Side-chain changes in a minibinder against the CG43867 PH domain

The target was the PH domain of the uncharacterized Drosophila melanogaster protein CG43867.

Target sequence: KPTVQGWVTKVKNGHPKKCWCVLLGKMFLYFKAPAETNPLGQINMRDARVEEVEHVSDSDSEEREDAAQDQARLTVAIYPAHQGPTYLILSGKPERDNWLYHLTVVSG

Starting minibinder sequence: SEERRRLEAIMDIANERMDALSKRHGLFDKDDEEEALANLSGEARRERAAARVENDRLIRAFVDAYRRLQ

A model of the two together, with the target as the first chain:
Amino acid sequence: KPTVQGWVTKVKNGHPKKCWCVLLGKMFLYFKAPAETNPLGQINMRDARVEEVEHVSDSDSEEREDAAQDQARLTVAIYPAHQGPTYLILSGKPERDNWLYHLTVVSG
Amino acid sequence: SEERRRLEAIMDIANERMDALSKRHGLFDKDDEEEALANLSGEARRERAAARVENDRLIRAFVDAYRRLQ
């Protein structure tokens, strides 16, 4: 039984993809859909670092700056050992905070 | 308990081996696999394909052990 699961927008190398994500112990798995038996891939959370995303202001528009800040509040950053970062964008703040908590508990 | 320790060891070993494969071959993501293969020679392609098969096996071993610990 997974610790947490749900639809997440996963961003790797700037490419966003909506995935069904599942956390099993220290293993983060992502699938194309919940019915799939073979994952698209995995991230080992052991020795990984999990962080909130901080938006650094460099926009000339207050409206665009607000939108960027809102997205950052919905994002969790994962830094796996020996791999580049993966970002998870959740649909709302409660969902983001729940993923952040559980990923942080199993990381490191 | 010895059974819990055995299952935890299986999970740890699977993670270590998946980490080694990822370090050597990079990220295993099925949607990116065609691009990853495009830059490899025939022998390197075969090595990566074998690594992906082994990585899939390791995922299954990890998940099986995790479910038994529940």

All structures here were predicted, and every binding outcome was computed from them rather than measured.

The first design carried D29V, in the loop after the binder's first helix, and its predicted affinity fell far below that of the starting design. The aspartate had formed a salt bridge with target K10 and had both hydrogen-bonded to and rested against target Y30. Valine has no charged or polar group to continue that work. The variant could not be placed reliably on the target, so the start remained the working design.

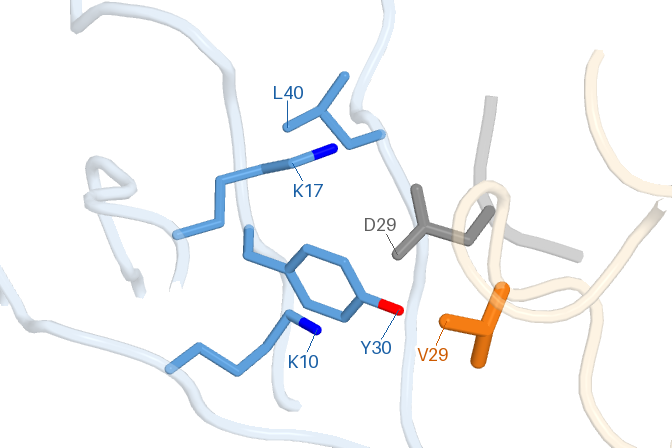
D29V beside target K10, K17, Y30 and L40, with the old side chain in gray, the new one in orange and target residues in blue. These views use one predicted model apiece and draw its polar contacts as dashes; the discussion ignores those that don't recur across predictions.

In the calculations, I59F in the binder's third helix appeared to compromise binding severely. Isoleucine had sat against target P39 and Q42. The larger, rigid ring may have been hard to accommodate in this design, though there was no dependable model of the complex to check that against. The change was dropped.

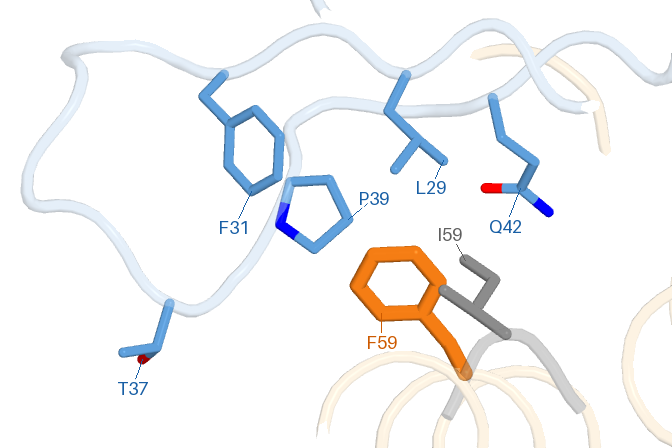
I59F with target L29, F31, T37, P39 and Q42.

According to the structural model, V63I, one turn further along, decreased binding. Valine had made a hydrophobic contact with target L24. Isoleucine is only one carbon larger, which suggests limited room, but the variant's position on the target was too uncertain to tell. Valine stayed.

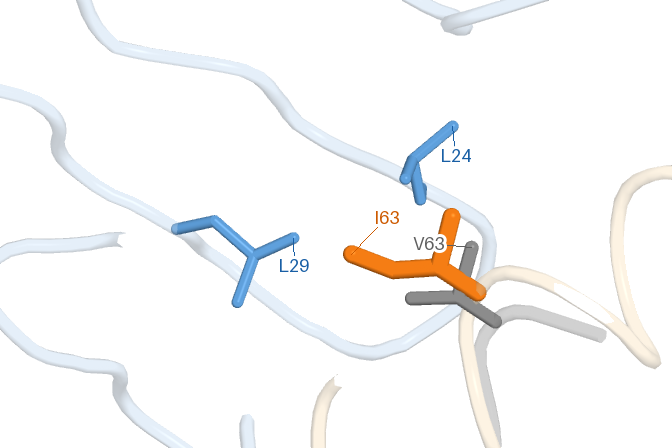
V63I next to target L24 and L29.

With D31E in its second helix, the binder was predicted to be an essentially unchanged partner for the target. Glutamate lay against target K17 and formed a salt bridge with it, just as aspartate had. The flexible lysine could probably adjust to either length of acid. The working design kept D31.

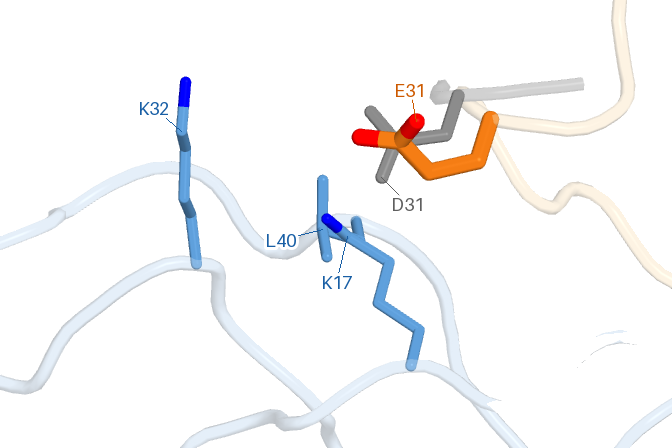
D31E with target K17, K32 and L40.

Built into the same position, D31F roughly preserved predicted binding. The salt bridge disappeared, but the ring still touched target K17 and also reached C19 and L40. Lysine has a long hydrocarbon stem beneath its charge, and nonpolar contact with it and its neighbors may have offset the lost pairing. The change was not carried forward.

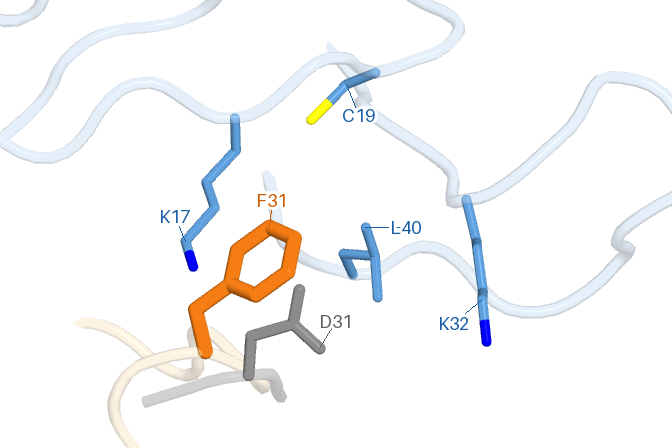
D31F among target K17, C19, K32 and L40.

Next came D29F in the binder's loop; computed binding was greatly diminished. Phenylalanine cannot reproduce aspartate's salt bridge to target K10 or its hydrogen bond to target Y30, and no trustworthy bound arrangement emerged. A large hydrophobic side chain apparently served no better than a small one, and D29 stayed.

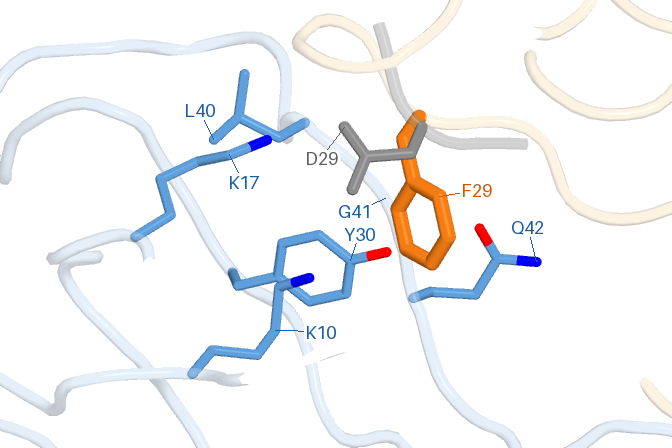
D29F laid onto the earlier design's pose, with target K10, K17, Y30, L40, G41 and Q42.

Consider F62Y, in the third helix. Relative to the working design, it raised predicted affinity by a large margin. Phenylalanine had leaned on target M27. Tyrosine kept that contact, added one with target L24, and hydrogen-bonded to the target backbone at L24 and K26. Its hydroxyl probably satisfied main-chain polar groups that a plain ring could not. Elsewhere, binder E16 came against target R46, and binder S22 gained a backbone hydrogen bond with target Q83. This became the working design.

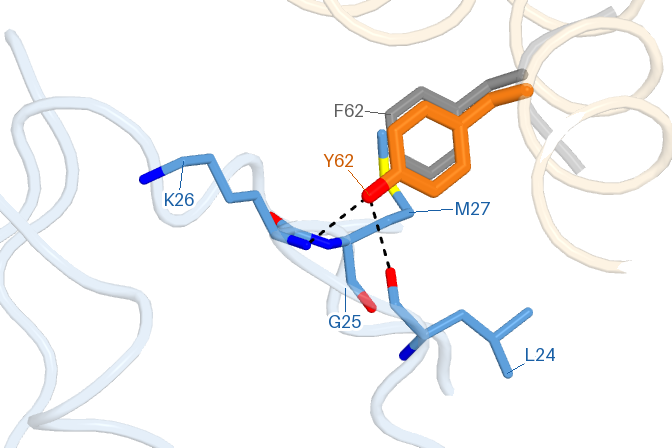
F62Y beside target L24, G25, K26 and M27.

E16D, in the first helix, appeared neutral in the calculations. Where glutamate had simply touched target R46, the shorter aspartate formed a salt bridge with it, as did binder D19. Charge pairs near solvent often repay little more than the cost of shedding their water, which may be why they brought no clear benefit. E16 was retained.

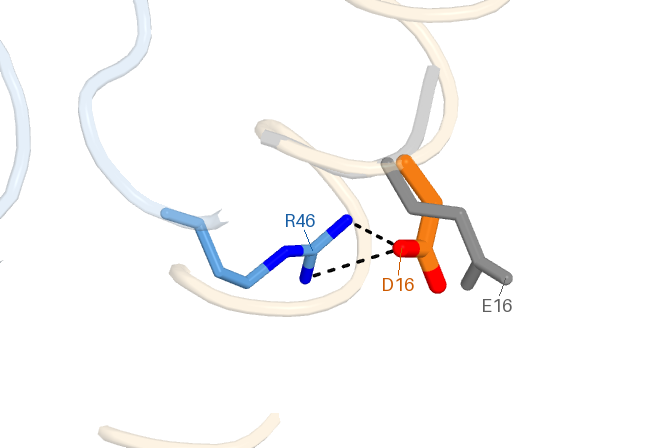
E16D and target R46.

The model indicated that I13S, also in the first helix, increased binding. Neither isoleucine nor serine made a lasting contact with the target, so the contacts do not explain the gain. The change joined F62Y in the working design.

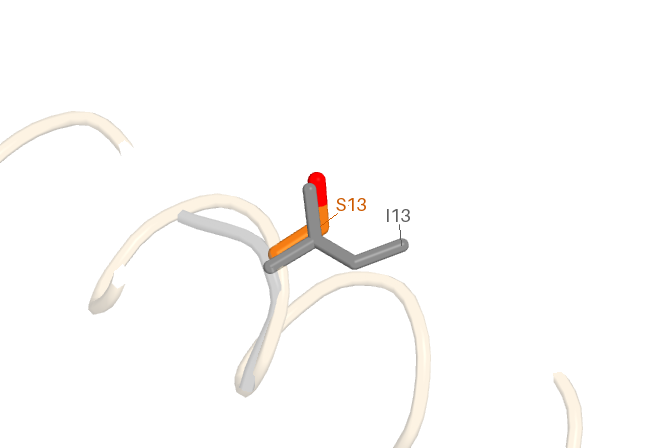
I13S, with no target residue close enough to be drawn.

With L27A in its loop, the binder became a tighter predicted partner. Leucine had been touching target Q83 in the working design, and alanine did the same. Meanwhile, binder D19 moved its hydrogen bond from target N44 to target H82. Trimming the side chain may have let this region settle differently against the target. L27A was carried forward.

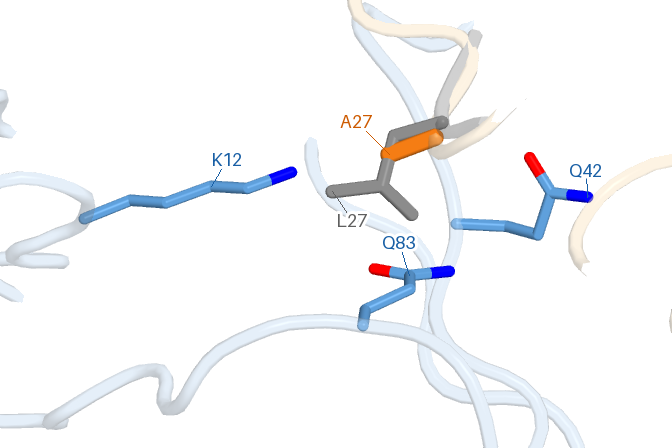
L27A near target K12, Q42 and Q83.

Introduced into the third helix, N55Y sharply loosened modelled binding. Like asparagine, tyrosine hydrogen-bonded to target Q42, and it also pressed against that residue. However, binder Y62 lost its packing against target L24, and binder S22 its hydrogen bond to target Q83. Binder D19 switched its hydrogen bond back to target N44 and came close to the like-charged target D47. The bulky ring may have disturbed the wider fit, and the change was set aside.

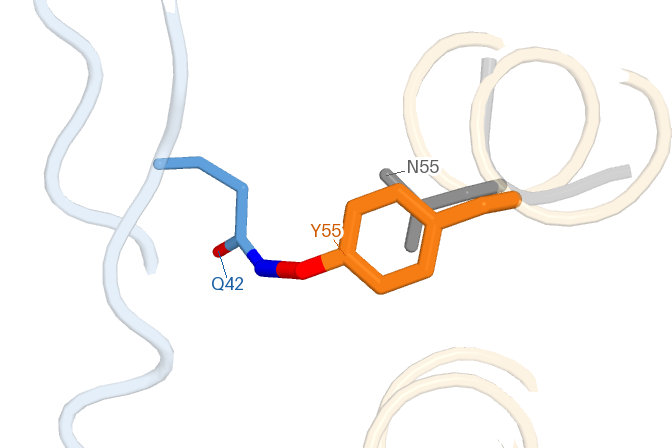
N55Y and target Q42.

The next change was D31M in the second helix; predicted binding was about the same. Methionine gave up the salt bridge but lay along target K17 and L40, while binder E16 picked up a contact with target R46. As with phenylalanine here, nonpolar contact seemed a fair exchange for charge. The working design again kept aspartate.

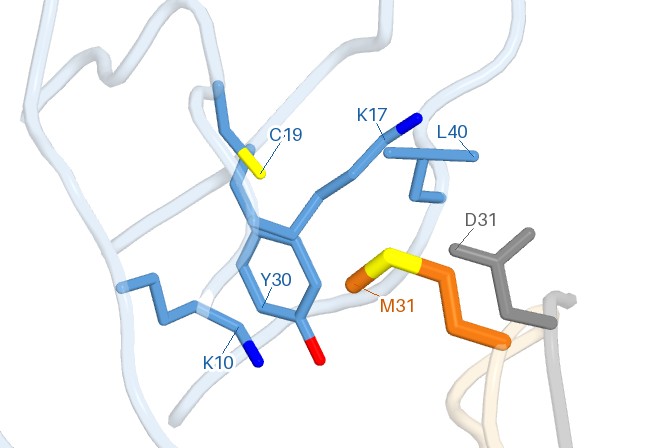
D31M among target K10, K17, C19, Y30 and L40.

Y66V, near the end of the third helix, lowered predicted affinity relative to the working design. Tyrosine had covered target L24 and G25 and hydrogen-bonded to the backbone of target K1, whereas valine reached only L24. Binder Q70 took over the bond to K1, but binder Y62 lost both its hydrogen bond and its packing with target L24. The two tyrosines may therefore support each other, and Y66 stayed.

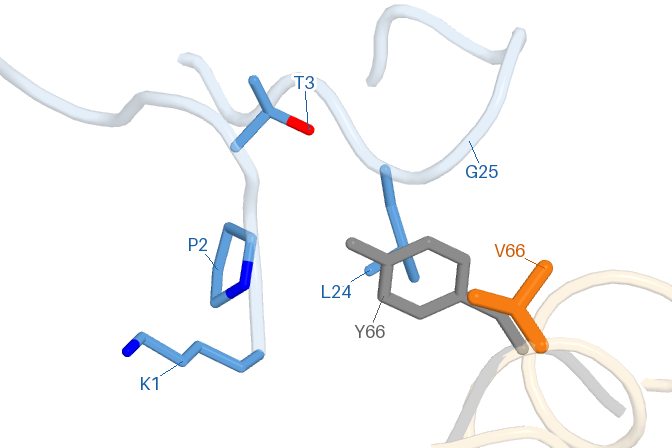
Y66V with target K1, P2, T3, L24 and G25.

Tried again, now alongside I13S+L27A+F62Y, I59F appeared neutral in the calculations. The ring kept target P39 and traded Q42 for L29. Binder N15 and D19 gained contacts with target R46, and binder D29 paired with target K12, while binder N15 and V63 lost their packing against target N44 and L24, respectively. The change was not kept, but the contrast with its heavy cost in the starting design shows how much an outcome can depend on the rest of the sequence.

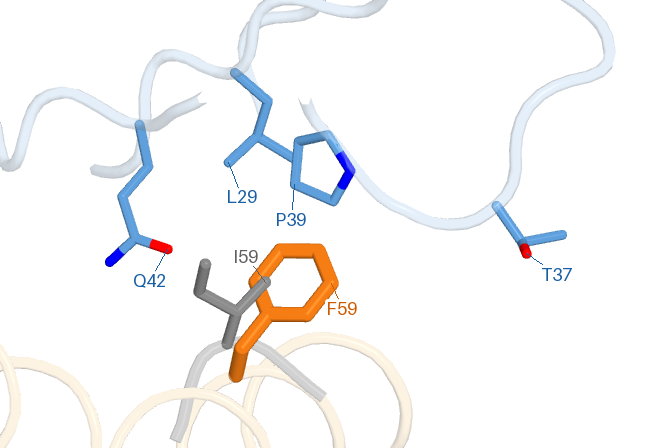
I59F with target L29, T37, P39 and Q42.

According to the model, Y66R greatly decreased binding. Arginine reproduced tyrosine's hydrogen bond to the target K1 backbone and its contacts with target L24 and G25, and binder D32 gained a salt bridge to target K12. Yet binder Y62 no longer nestled against target L24, as had also happened with Y66V. A flexible, charged chain may be a poor substitute for a ring here, although the contacts hardly account for the size of the drop. Tyrosine was retained.

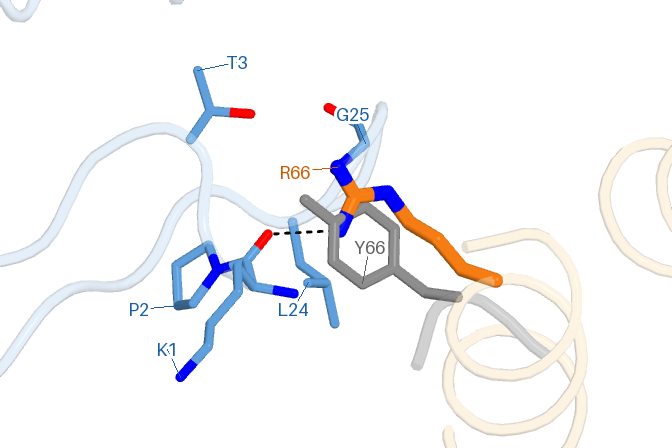
Y66R with target K1, P2, T3, L24 and G25.

Given N15S in its first helix, the binder was expected to be much the same partner as before. Asparagine had touched target N44 and made a backbone hydrogen bond with it, and serine also hydrogen-bonded to N44. Binder D19 shifted from target H82 to N44, binder M18 reached target Q42, and binder S22 lost its bond to target Q83. These exchanges seemingly balanced out, and N15 stayed.

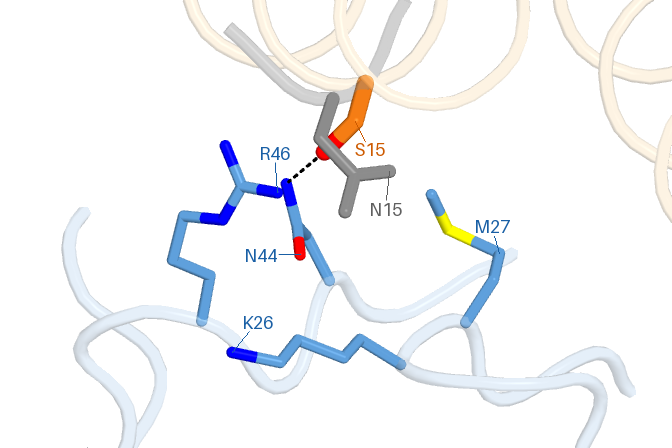
N15S near target K26, M27, N44 and R46.

Placed in the working design's loop, D29L loosened predicted binding drastically. Leucine touched target K12 instead of engaging K10 and Y30, and binder D31 stopped resting against target K17. Together with the valine and phenylalanine designs, this suggests that the site depends on aspartate's charge and hydrogen bonding. The change was discarded.

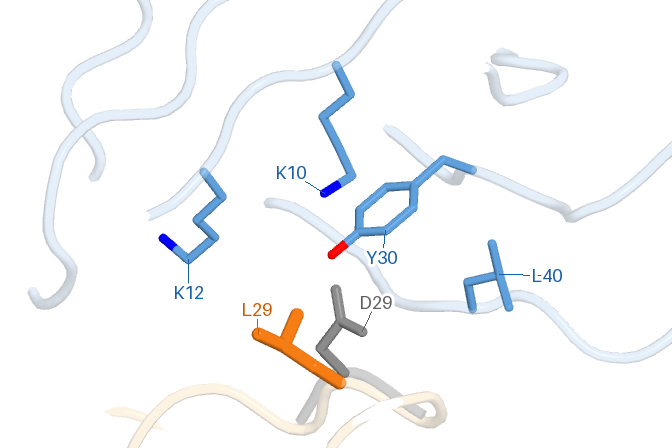
D29L beside target K10, K12, Y30 and L40.

Then came I59L in the third helix; computed binding was enhanced. Leucine kept target P39 and exchanged Q42 for the hydrophobic L29. Binder N15 and D19 gained contacts with target R46, and binder D32 formed a salt bridge with target K12, while N15's packing against target N44 and binder S22's bond to target Q83 were lost. Phenylalanine had also reached L29, but leucine did so without costing binder V63 its contact with target L24, which may explain the difference. I59L entered the working design.

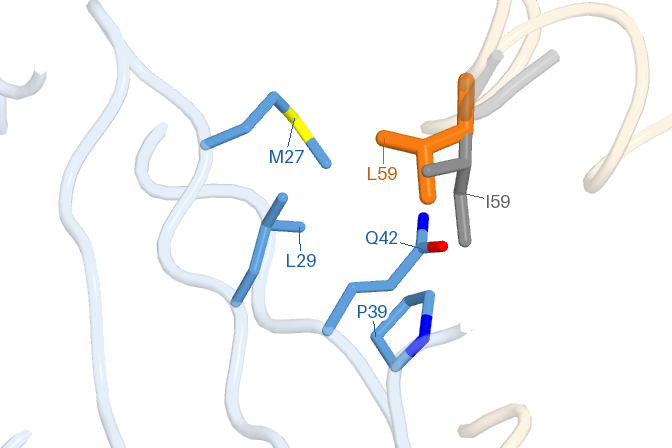
I59L among target M27, L29, P39 and Q42.

Consider N15D, in the first helix, which left predicted affinity far below that of the working design. Asparagine had hydrogen-bonded to target N44 and R46. Aspartate still bonded to N44 and formed a salt bridge with R46, but the backbone hydrogen bond with N44 was gone, and binder M18 lost contact with target M27. The new charge pair may have drawn the helix away from a better fit. N15 was kept.

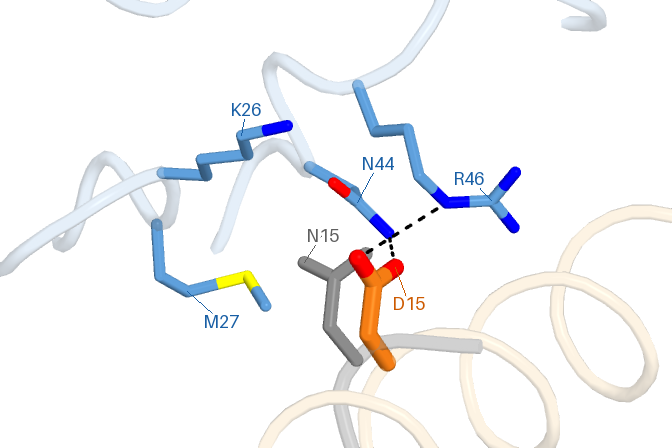
N15D near target K26, M27, N44 and R46.

The best design of the series carried I13S+L27A+I59L+F62Y. Its interface was modelled with confidence, and its predicted binding was far better than that of the start.

Final sequence: SEERRRLEAIMDSANERMDALSKRHGAFDKDDEEEALANLSGEARRERAAARVENDRLLRAYVDAYRRLQ

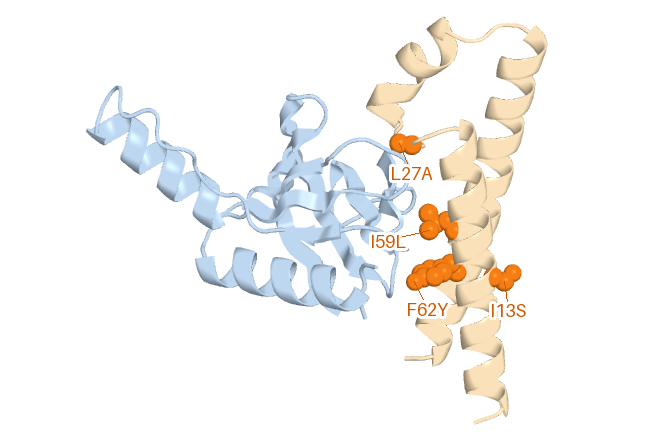
The whole final complex, with the target in pale blue, the binder in pale orange and the side chains that differ from the start as orange spheres.

Against this target, the predictions favored a third helix that combined hydrophobic contact with hydrogen bonds to the target backbone. Tyrosine at binder position 62 gave the largest gain, engaging target L24, K26 and M27, and tyrosine at 66 served better than valine or arginine beside target K1 and L24. Leucine suited binder position 59 against target L29 and P39, while valine at 63 did better than isoleucine in the starting design.

The favored polar contacts came from binder D29, facing target K10 and Y30, binder N55, facing target Q42, and a small, neutral polar residue at binder position 15, facing target N44. Binder position 31 accepted either an acid or a sizeable hydrophobic side chain, and position 16 accepted either acid. Small residues were preferred at binder positions 13 and 27, for reasons the contacts left unclear.

The predictions argued against hydrophobic replacements for binder D29, a bulky ring at 55, aspartate at 15 and the loss of tyrosine at 66. An added salt bridge was no assurance of better predicted binding, and designs that gave up packing against target M27, or between binder Y62 and target L24, ranked lower whatever they gained elsewhere.